Reading the interface of a minibinder and a glycosyltransferase domain

A phenylalanine on one of the target's helices sits at the heart of this site, where the binder's first helix gathers around it. The target is a glycosyltransferase family 28 C-terminal domain protein from Bacillota, and the binder is an 84-residue helical miniprotein. All structures and binding effects here are computed estimates that only experiments could confirm.

Target sequence: MIMVISGSQKFQFDRLLKYIDELIEERIIKTEVRAQTGYSTYMPKGYQFKNFFEREELNNLISEAEIIISHGGTGAIVNSLKQGKKVIGIPRQAKFGEHVDDHQEQIIGNFEESQFISAAHNKEELKQALLTIDKKCFDPFISNNDIFLIQLKKYIS

Starting binder sequence: FNIYKVRKVFFNIRMLLPDNEEVRDLIEEVEENADPDPEKMEEKYIKLAEKIIKIAEKMLKKEKNPKRREVLKLILKYLKKLAQ

Predicted complex (target, then binder):
Amino acid sequence: MIMVISGSQKFQFDRLLKYIDELIEERIIKTEVRAQTGYSTYMPKGYQFKNFFEREELNNLISEAEIIISHGGTGAIVNSLKQGKKVIGIPRQAKFGEHVDDHQEQIIGNFEESQFISAAHNKEELKQALLTIDKKCFDPFISNNDIFLIQLKKYIS
Amino acid sequence: FNIYKVRKVFFNIRMLLPDNEEVRDLIEEVEENADPDPEKMEEKYIKLAEKIIKIAEKMLKKEKNPKRREVLKLILKYLKKLAQ
């Protein structure tokens, strides 16, 4: 199963949900998909969805998933990584009306730079991430890791 | 004020204090409620720093583990500089 988390921000993320339907039609996604659609107005055609899940329900879906496709919310990504899931992050972009600025690109970039997730910014990148994710090795996500302390020391000077 | 650098610092603070729900919620709220006005974003990050300073000072008074004390002291050093 693939779990798609578009987030609960008061902005649509229809672009992500459309990519998922297209990738199902193209037979790139061959497994079951479940999605949190939030405030999006696009109605998925090829997969089950709900606009909002209760915390426990969402945690159970993440637990059942093999792959998480998530917007650039730090909370959603960390929760998925703590459960040992492979994550593809796709940032909301202001040019598509998905948020007020592009800060999610930086959040996803920080996780990718740390080698915790794959990033995808468009449909083709999402396709390639999906085709290669089984063979991808990610660094383990360990809370309170010395790598974050080293990075913080770098910015103090 | 370099917003890219500041966001990276708060990313690292979030990861260094992973079990502090108050710090988590404060950082995630700023991320989710971004403002296109750079001056308002700077103000949001300065206020965030002020709130986390108070939390980290309280944690430091109770913390006895030398490594965790070092983490809190570094967080405080940067955030106090940012809030000046």

That phenylalanine is the target's F148. Every edit is made in the binder, and each mutant is compared with the current lead, which begins as the starting design.

1. R7Y replaces an arginine in helix 1 that forms a salt bridge with target D101 and rests against H103 and Q106. Would this mutant be preferred over the current lead? Result: No, the lead is predicted to bind better. The tyrosine cannot be placed reliably, so its contacts are unknown. Losing the positive charge beside D101 is a plausible cause.

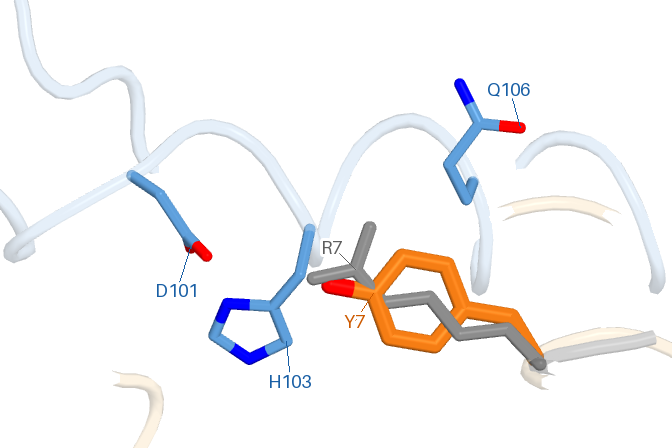
R7Y near target D101, H103 and Q106, with the old side chain gray, the new one orange and target residues blue. Only one of the repeated predictions is pictured each time, with dashes for its possible hydrogen bonds; the description keeps to bonds found in a majority of the models.

2. V9Y enlarges a helix 1 valine that touches target Y155. Does it hurt binding? Result: Yes, predicted binding suffers. The tyrosine keeps that contact, reaches target L152 and hydrogen-bonds to the Y155 backbone. These apparent gains do not explain the decline.

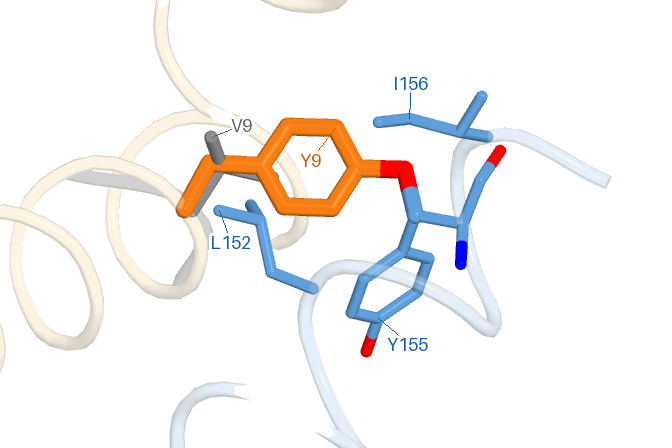
V9Y with target L152, Y155 and I156.

3. Y78H changes a helix 4 tyrosine lying against target Y155 and I156. How does this mutant bind compared with the current lead? Result: About as well, in the prediction, so the edit is not kept. Histidine retains both neighbours, touches target L152 and hydrogen-bonds to the backbones of L152 and I156. A smaller ring seems an adequate substitute here.

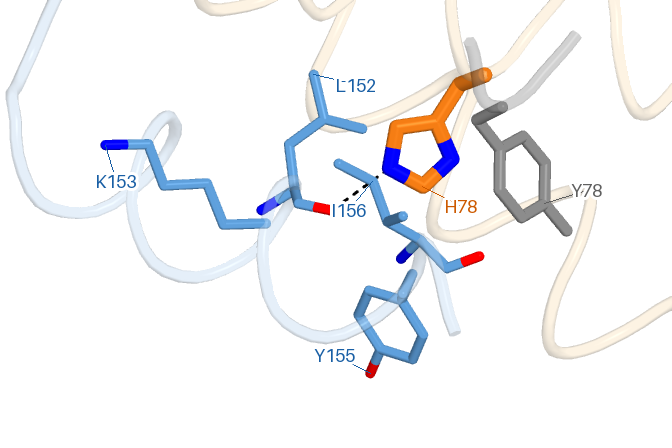
Y78H with target L152, K153, Y155 and I156.

4. K5Y+F11H alters a lysine touching target Y155 and a phenylalanine nestled against target N110, F111 and F148, both in helix 1. Is the pair affinity-enhancing, affinity-reducing or affinity-neutral? Result: Affinity-reducing, as computed. Binder Y5 still meets Y155, while H11 keeps N110 and F111 but loses F148. A smaller, more polar ring may suit this aromatic patch poorly, although either edit could be responsible.

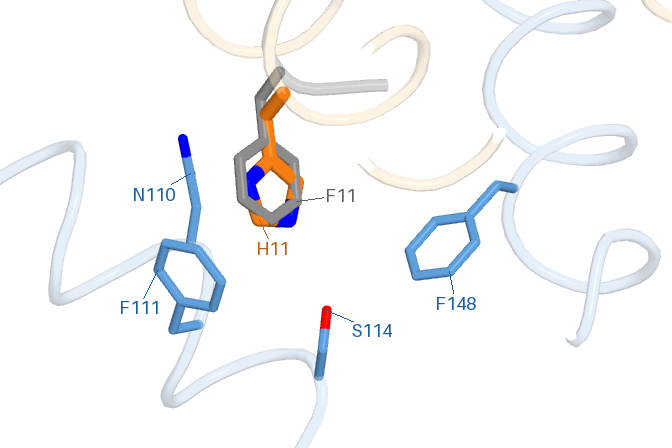
F11H with target N110, F111, S114 and F148.

5. K8E reverses the charge of a helix 1 lysine that pairs with target E113 and touches Y155. Does it strengthen the binder's hold? Result: No, modelled binding stays roughly where it was, and the lead is unchanged. The glutamate gives up the salt bridge, still touches Y155 and hydrogen-bonds to target Q106 and N110. The new bonds may offset the lost pairing.

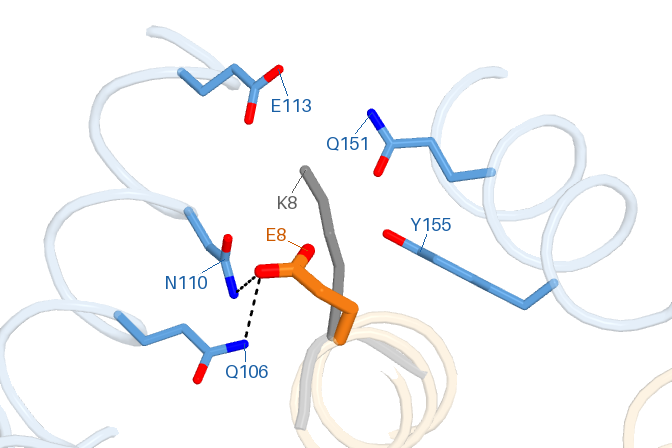
K8E with target Q106, N110, E113, Q151 and Y155.

6. R14Y replaces a helix 1 arginine that only grazes target T74 and V78. Is binding lower or higher afterwards? Result: Higher, by prediction, and this mutant becomes the current lead. The tyrosine settles against both residues. Its broad, rigid ring probably covers their methyl groups better than a flexible, charged side chain can.

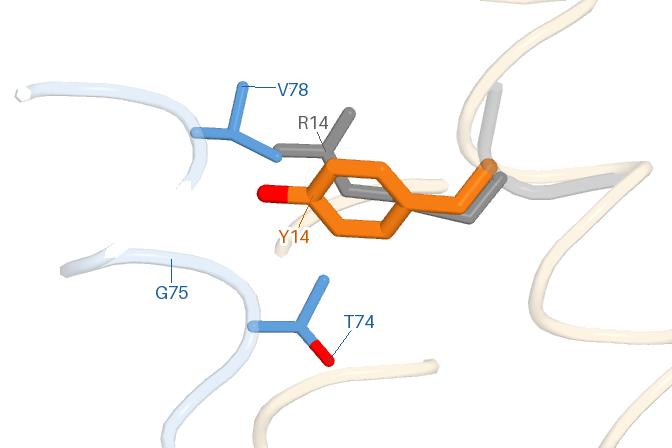
R14Y with target T74, G75 and V78.

7. M15Y changes a helix 1 methionine tucked among target V78, F111, F141 and F148, whose backbone hydrogen-bonds to that of N144. Would this mutant be preferred? Result: No, the current lead is expected to bind far better. The tyrosine keeps F141 and F148, reaches target F116 and I142, and bonds to the I142 backbone. However, it loses V78, F111 and the N144 bond. This hydrophobic pocket apparently accommodates a pliable chain better than a stiff ring with a polar tip.

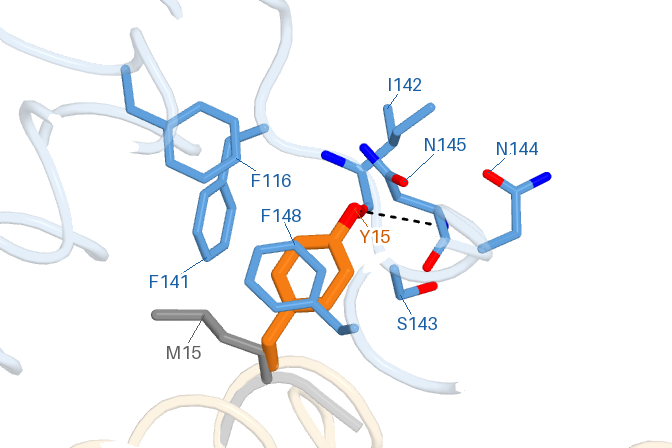
M15Y with target F116, F141, I142, S143, N144, N145 and F148.

8. R7L+E31S removes the arginine that engages target D101, H103 and Q106, along with a helix 2 glutamate that hydrogen-bonds to target T74 and H103 and touches I107. Does the pair hurt binding? Result: Yes, predicted binding falls sharply. Binder L7 finds no lasting partner, S31 holds only T74, and the binder shifts on the target. The long polar side chains may help fix its orientation, though their separate roles cannot be untangled here.

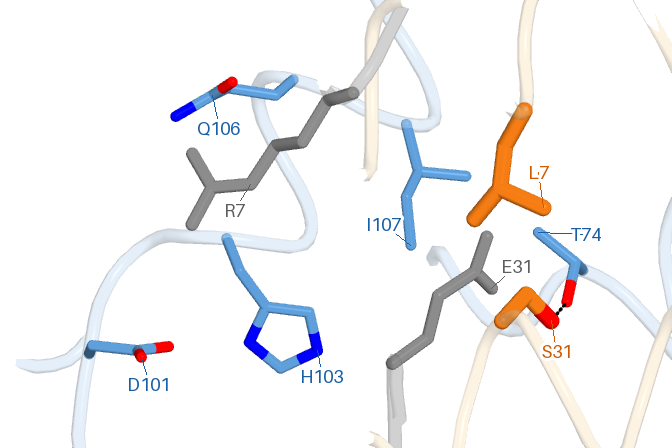
R7L+E31S with target T74, D101, H103, Q106 and I107.

9. K5V+F11Q replaces the lysine that, in the current lead, touches target Y155 and bonds to its backbone, plus the phenylalanine beside target N110, F111 and F148. How does this mutant compare? Result: It is modelled to bind more weakly. Binder V5 touches Y155 without the bond. Q11 stays against N110 and F111 and hydrogen-bonds to N110 and the target's I107 backbone, but loses F148. The new polar bonds seem not to repay what the two edits give up.

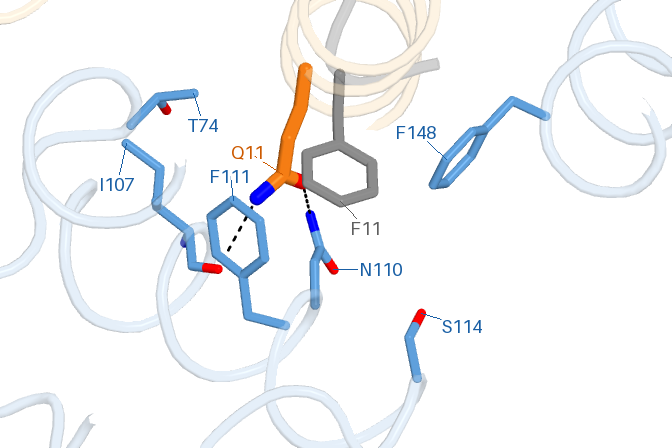
F11Q with target T74, I107, N110, F111, S114 and F148.

10. Y78K puts lysine in place of the helix 4 ring that lies against target Y155 and I156. Is it affinity-enhancing, affinity-reducing or affinity-neutral? Result: Predicted to be affinity-reducing, and it is discarded. The lysine merely brushes Y155 and leaves I156, while binder F11 loses target F148. Since histidine is tolerated here, a flat ring may be what this nonpolar surface needs.

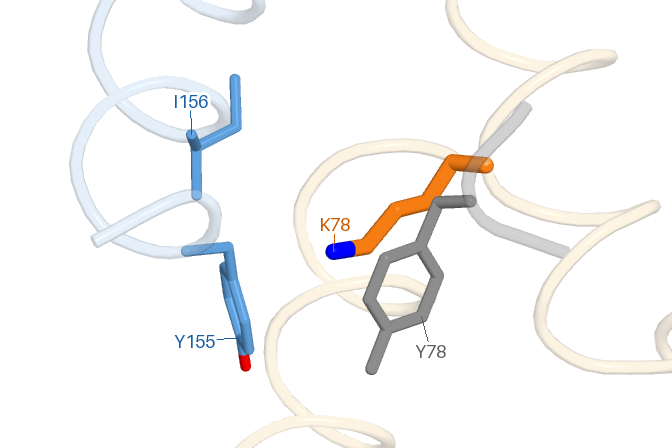
Y78K with target Y155 and I156.

11. F11S, on its own, shrinks the side chain that meets target N110, F111 and F148. Does it strengthen the binder's hold? Result: No, computed binding gets weaker. Serine abandons that patch and hydrogen-bonds to target T74 instead. Even a new salt bridge between binder D19 and target K82 does not rescue it. With no accompanying edit, this mutant points more directly to the value of nonpolar bulk at position 11.

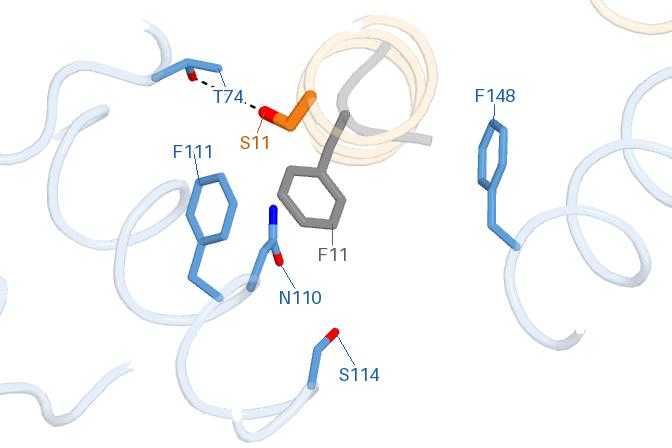
F11S with target T74, N110, F111, S114 and F148.

12. Y4N+L74A changes a helix 1 tyrosine that touches target Q106 and bonds to it through the binder backbone, and a helix 4 leucine resting on target L149, K153 and I156. Is binding lower or higher? Result: Lower, in the model. Binder N4 preserves the Q106 contacts, whereas A74 scarcely reaches its neighbours. Lost hydrophobic contact at position 74 is the likelier cause, but neither edit is tested alone.

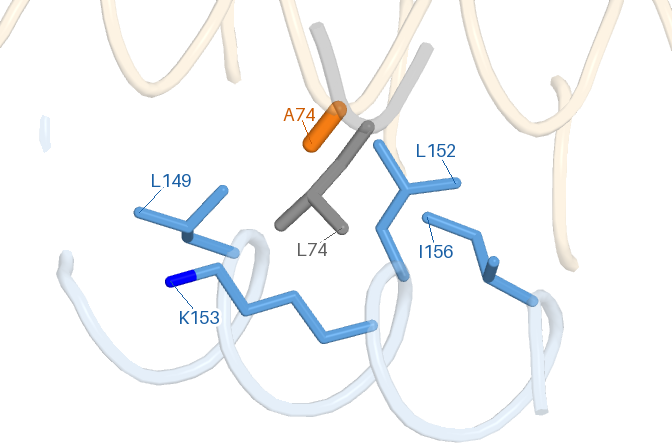
L74A with target L149, L152, K153 and I156.

13. F11W exchanges the phenylalanine against target N110, F111 and F148 for tryptophan. Would this mutant be preferred over the current lead? Result: Yes, it is predicted to bind better and takes over as lead. The tryptophan has the same partners, and the gain comes even though binder R7 loses its salt bridge to target D101 in this model. The larger ring system probably covers the patch more fully, consistent with the declines whenever a smaller, more polar residue sits here.

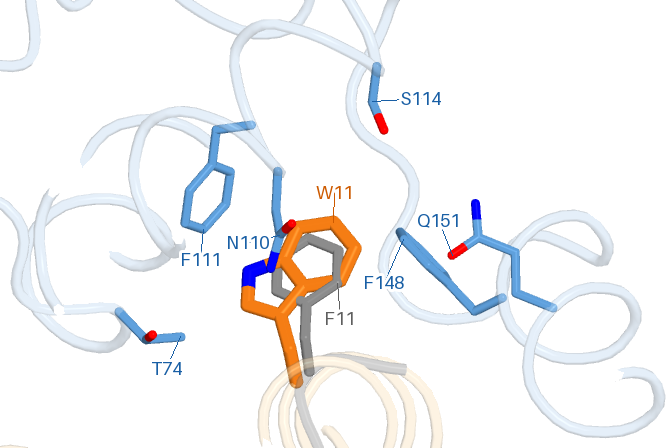
F11W with target T74, N110, F111, S114, F148 and Q151.

14. K5R+N12L alters the lysine touching target Y155 and a helix 1 asparagine that contacts target F148 and hydrogen-bonds to Q151. Does the pair hurt binding? Result: No, it helps predicted binding, and both edits enter the current lead. Binder R5 touches Y155 and bonds to its backbone. L12 gives up the hydrogen bond but lies against target F148, Q151 and L152, while binder K8 now bonds to Q151. Leucine plausibly suits this largely hydrophobic face, though the credit belongs to the pair.

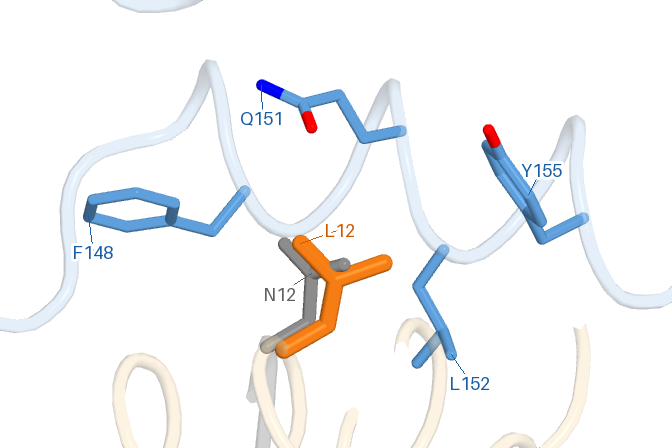
N12L with target F148, Q151, L152 and Y155.

15. E31K+A34K replaces the glutamate that touches target I107 and bonds to H103 and to both the side chain and backbone of T74, plus a loop alanine that skims target H99, V100, D101 and H103. How does this mutant compare with the current lead? Result: It is expected to bind much more weakly. Binder K34 gains a salt bridge with D101 and touches H103. K31 keeps I107 and a hydrogen bond to T74, but loses the bonds to the T74 backbone and H103. Unlike glutamate, lysine cannot accept a hydrogen bond from a backbone NH, which may matter here, although A34K could also contribute.

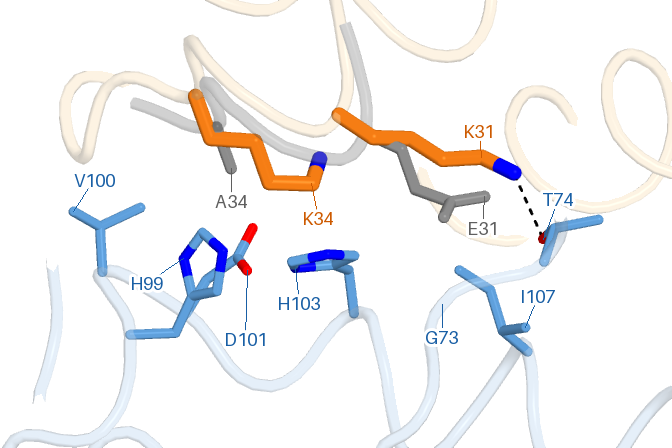
E31K+A34K with target G73, T74, H99, V100, D101, H103 and I107.

The best design overall is mutant 14, carrying K5R+F11W+N12L+R14Y. It is predicted to bind far better than the starting design, and its interface is modelled with confidence.

Final binder sequence: FNIYRVRKVFWLIYMLLPDNEEVRDLIEEVEENADPDPEKMEEKYIKLAEKIIKIAEKMLKKEKNPKRREVLKLILKYLKKLAQ

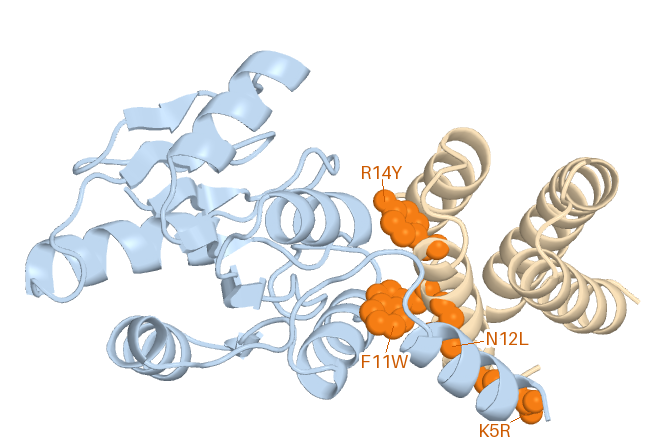
The final complex, with the target pale blue, the binder pale orange and side chains that differ from the start as orange spheres.

For this target, the predictions favor a hydrophobic centre supplied by helix 1. Binder position 11 does best with a large aromatic against target F111 and F148, position 14 with tyrosine over target T74 and V78, and position 15 with methionine in the neighbouring pocket. Leucine at position 12 is favored together with arginine at position 5. On helix 4, the predictions support a ring at position 78 and, less certainly, leucine at position 74, both near target I156.

At the polar edge, they favor keeping binder R7 beside target D101 and Q106, and binder E31 beside target T74, although E31 is only ever changed alongside another edit. Position 8 tolerates either lysine or glutamate. They argue against small or polar residues at position 11, tyrosine at positions 7, 9 and 15, lysine at position 78, and giving up snug nonpolar contact merely to gain a hydrogen bond.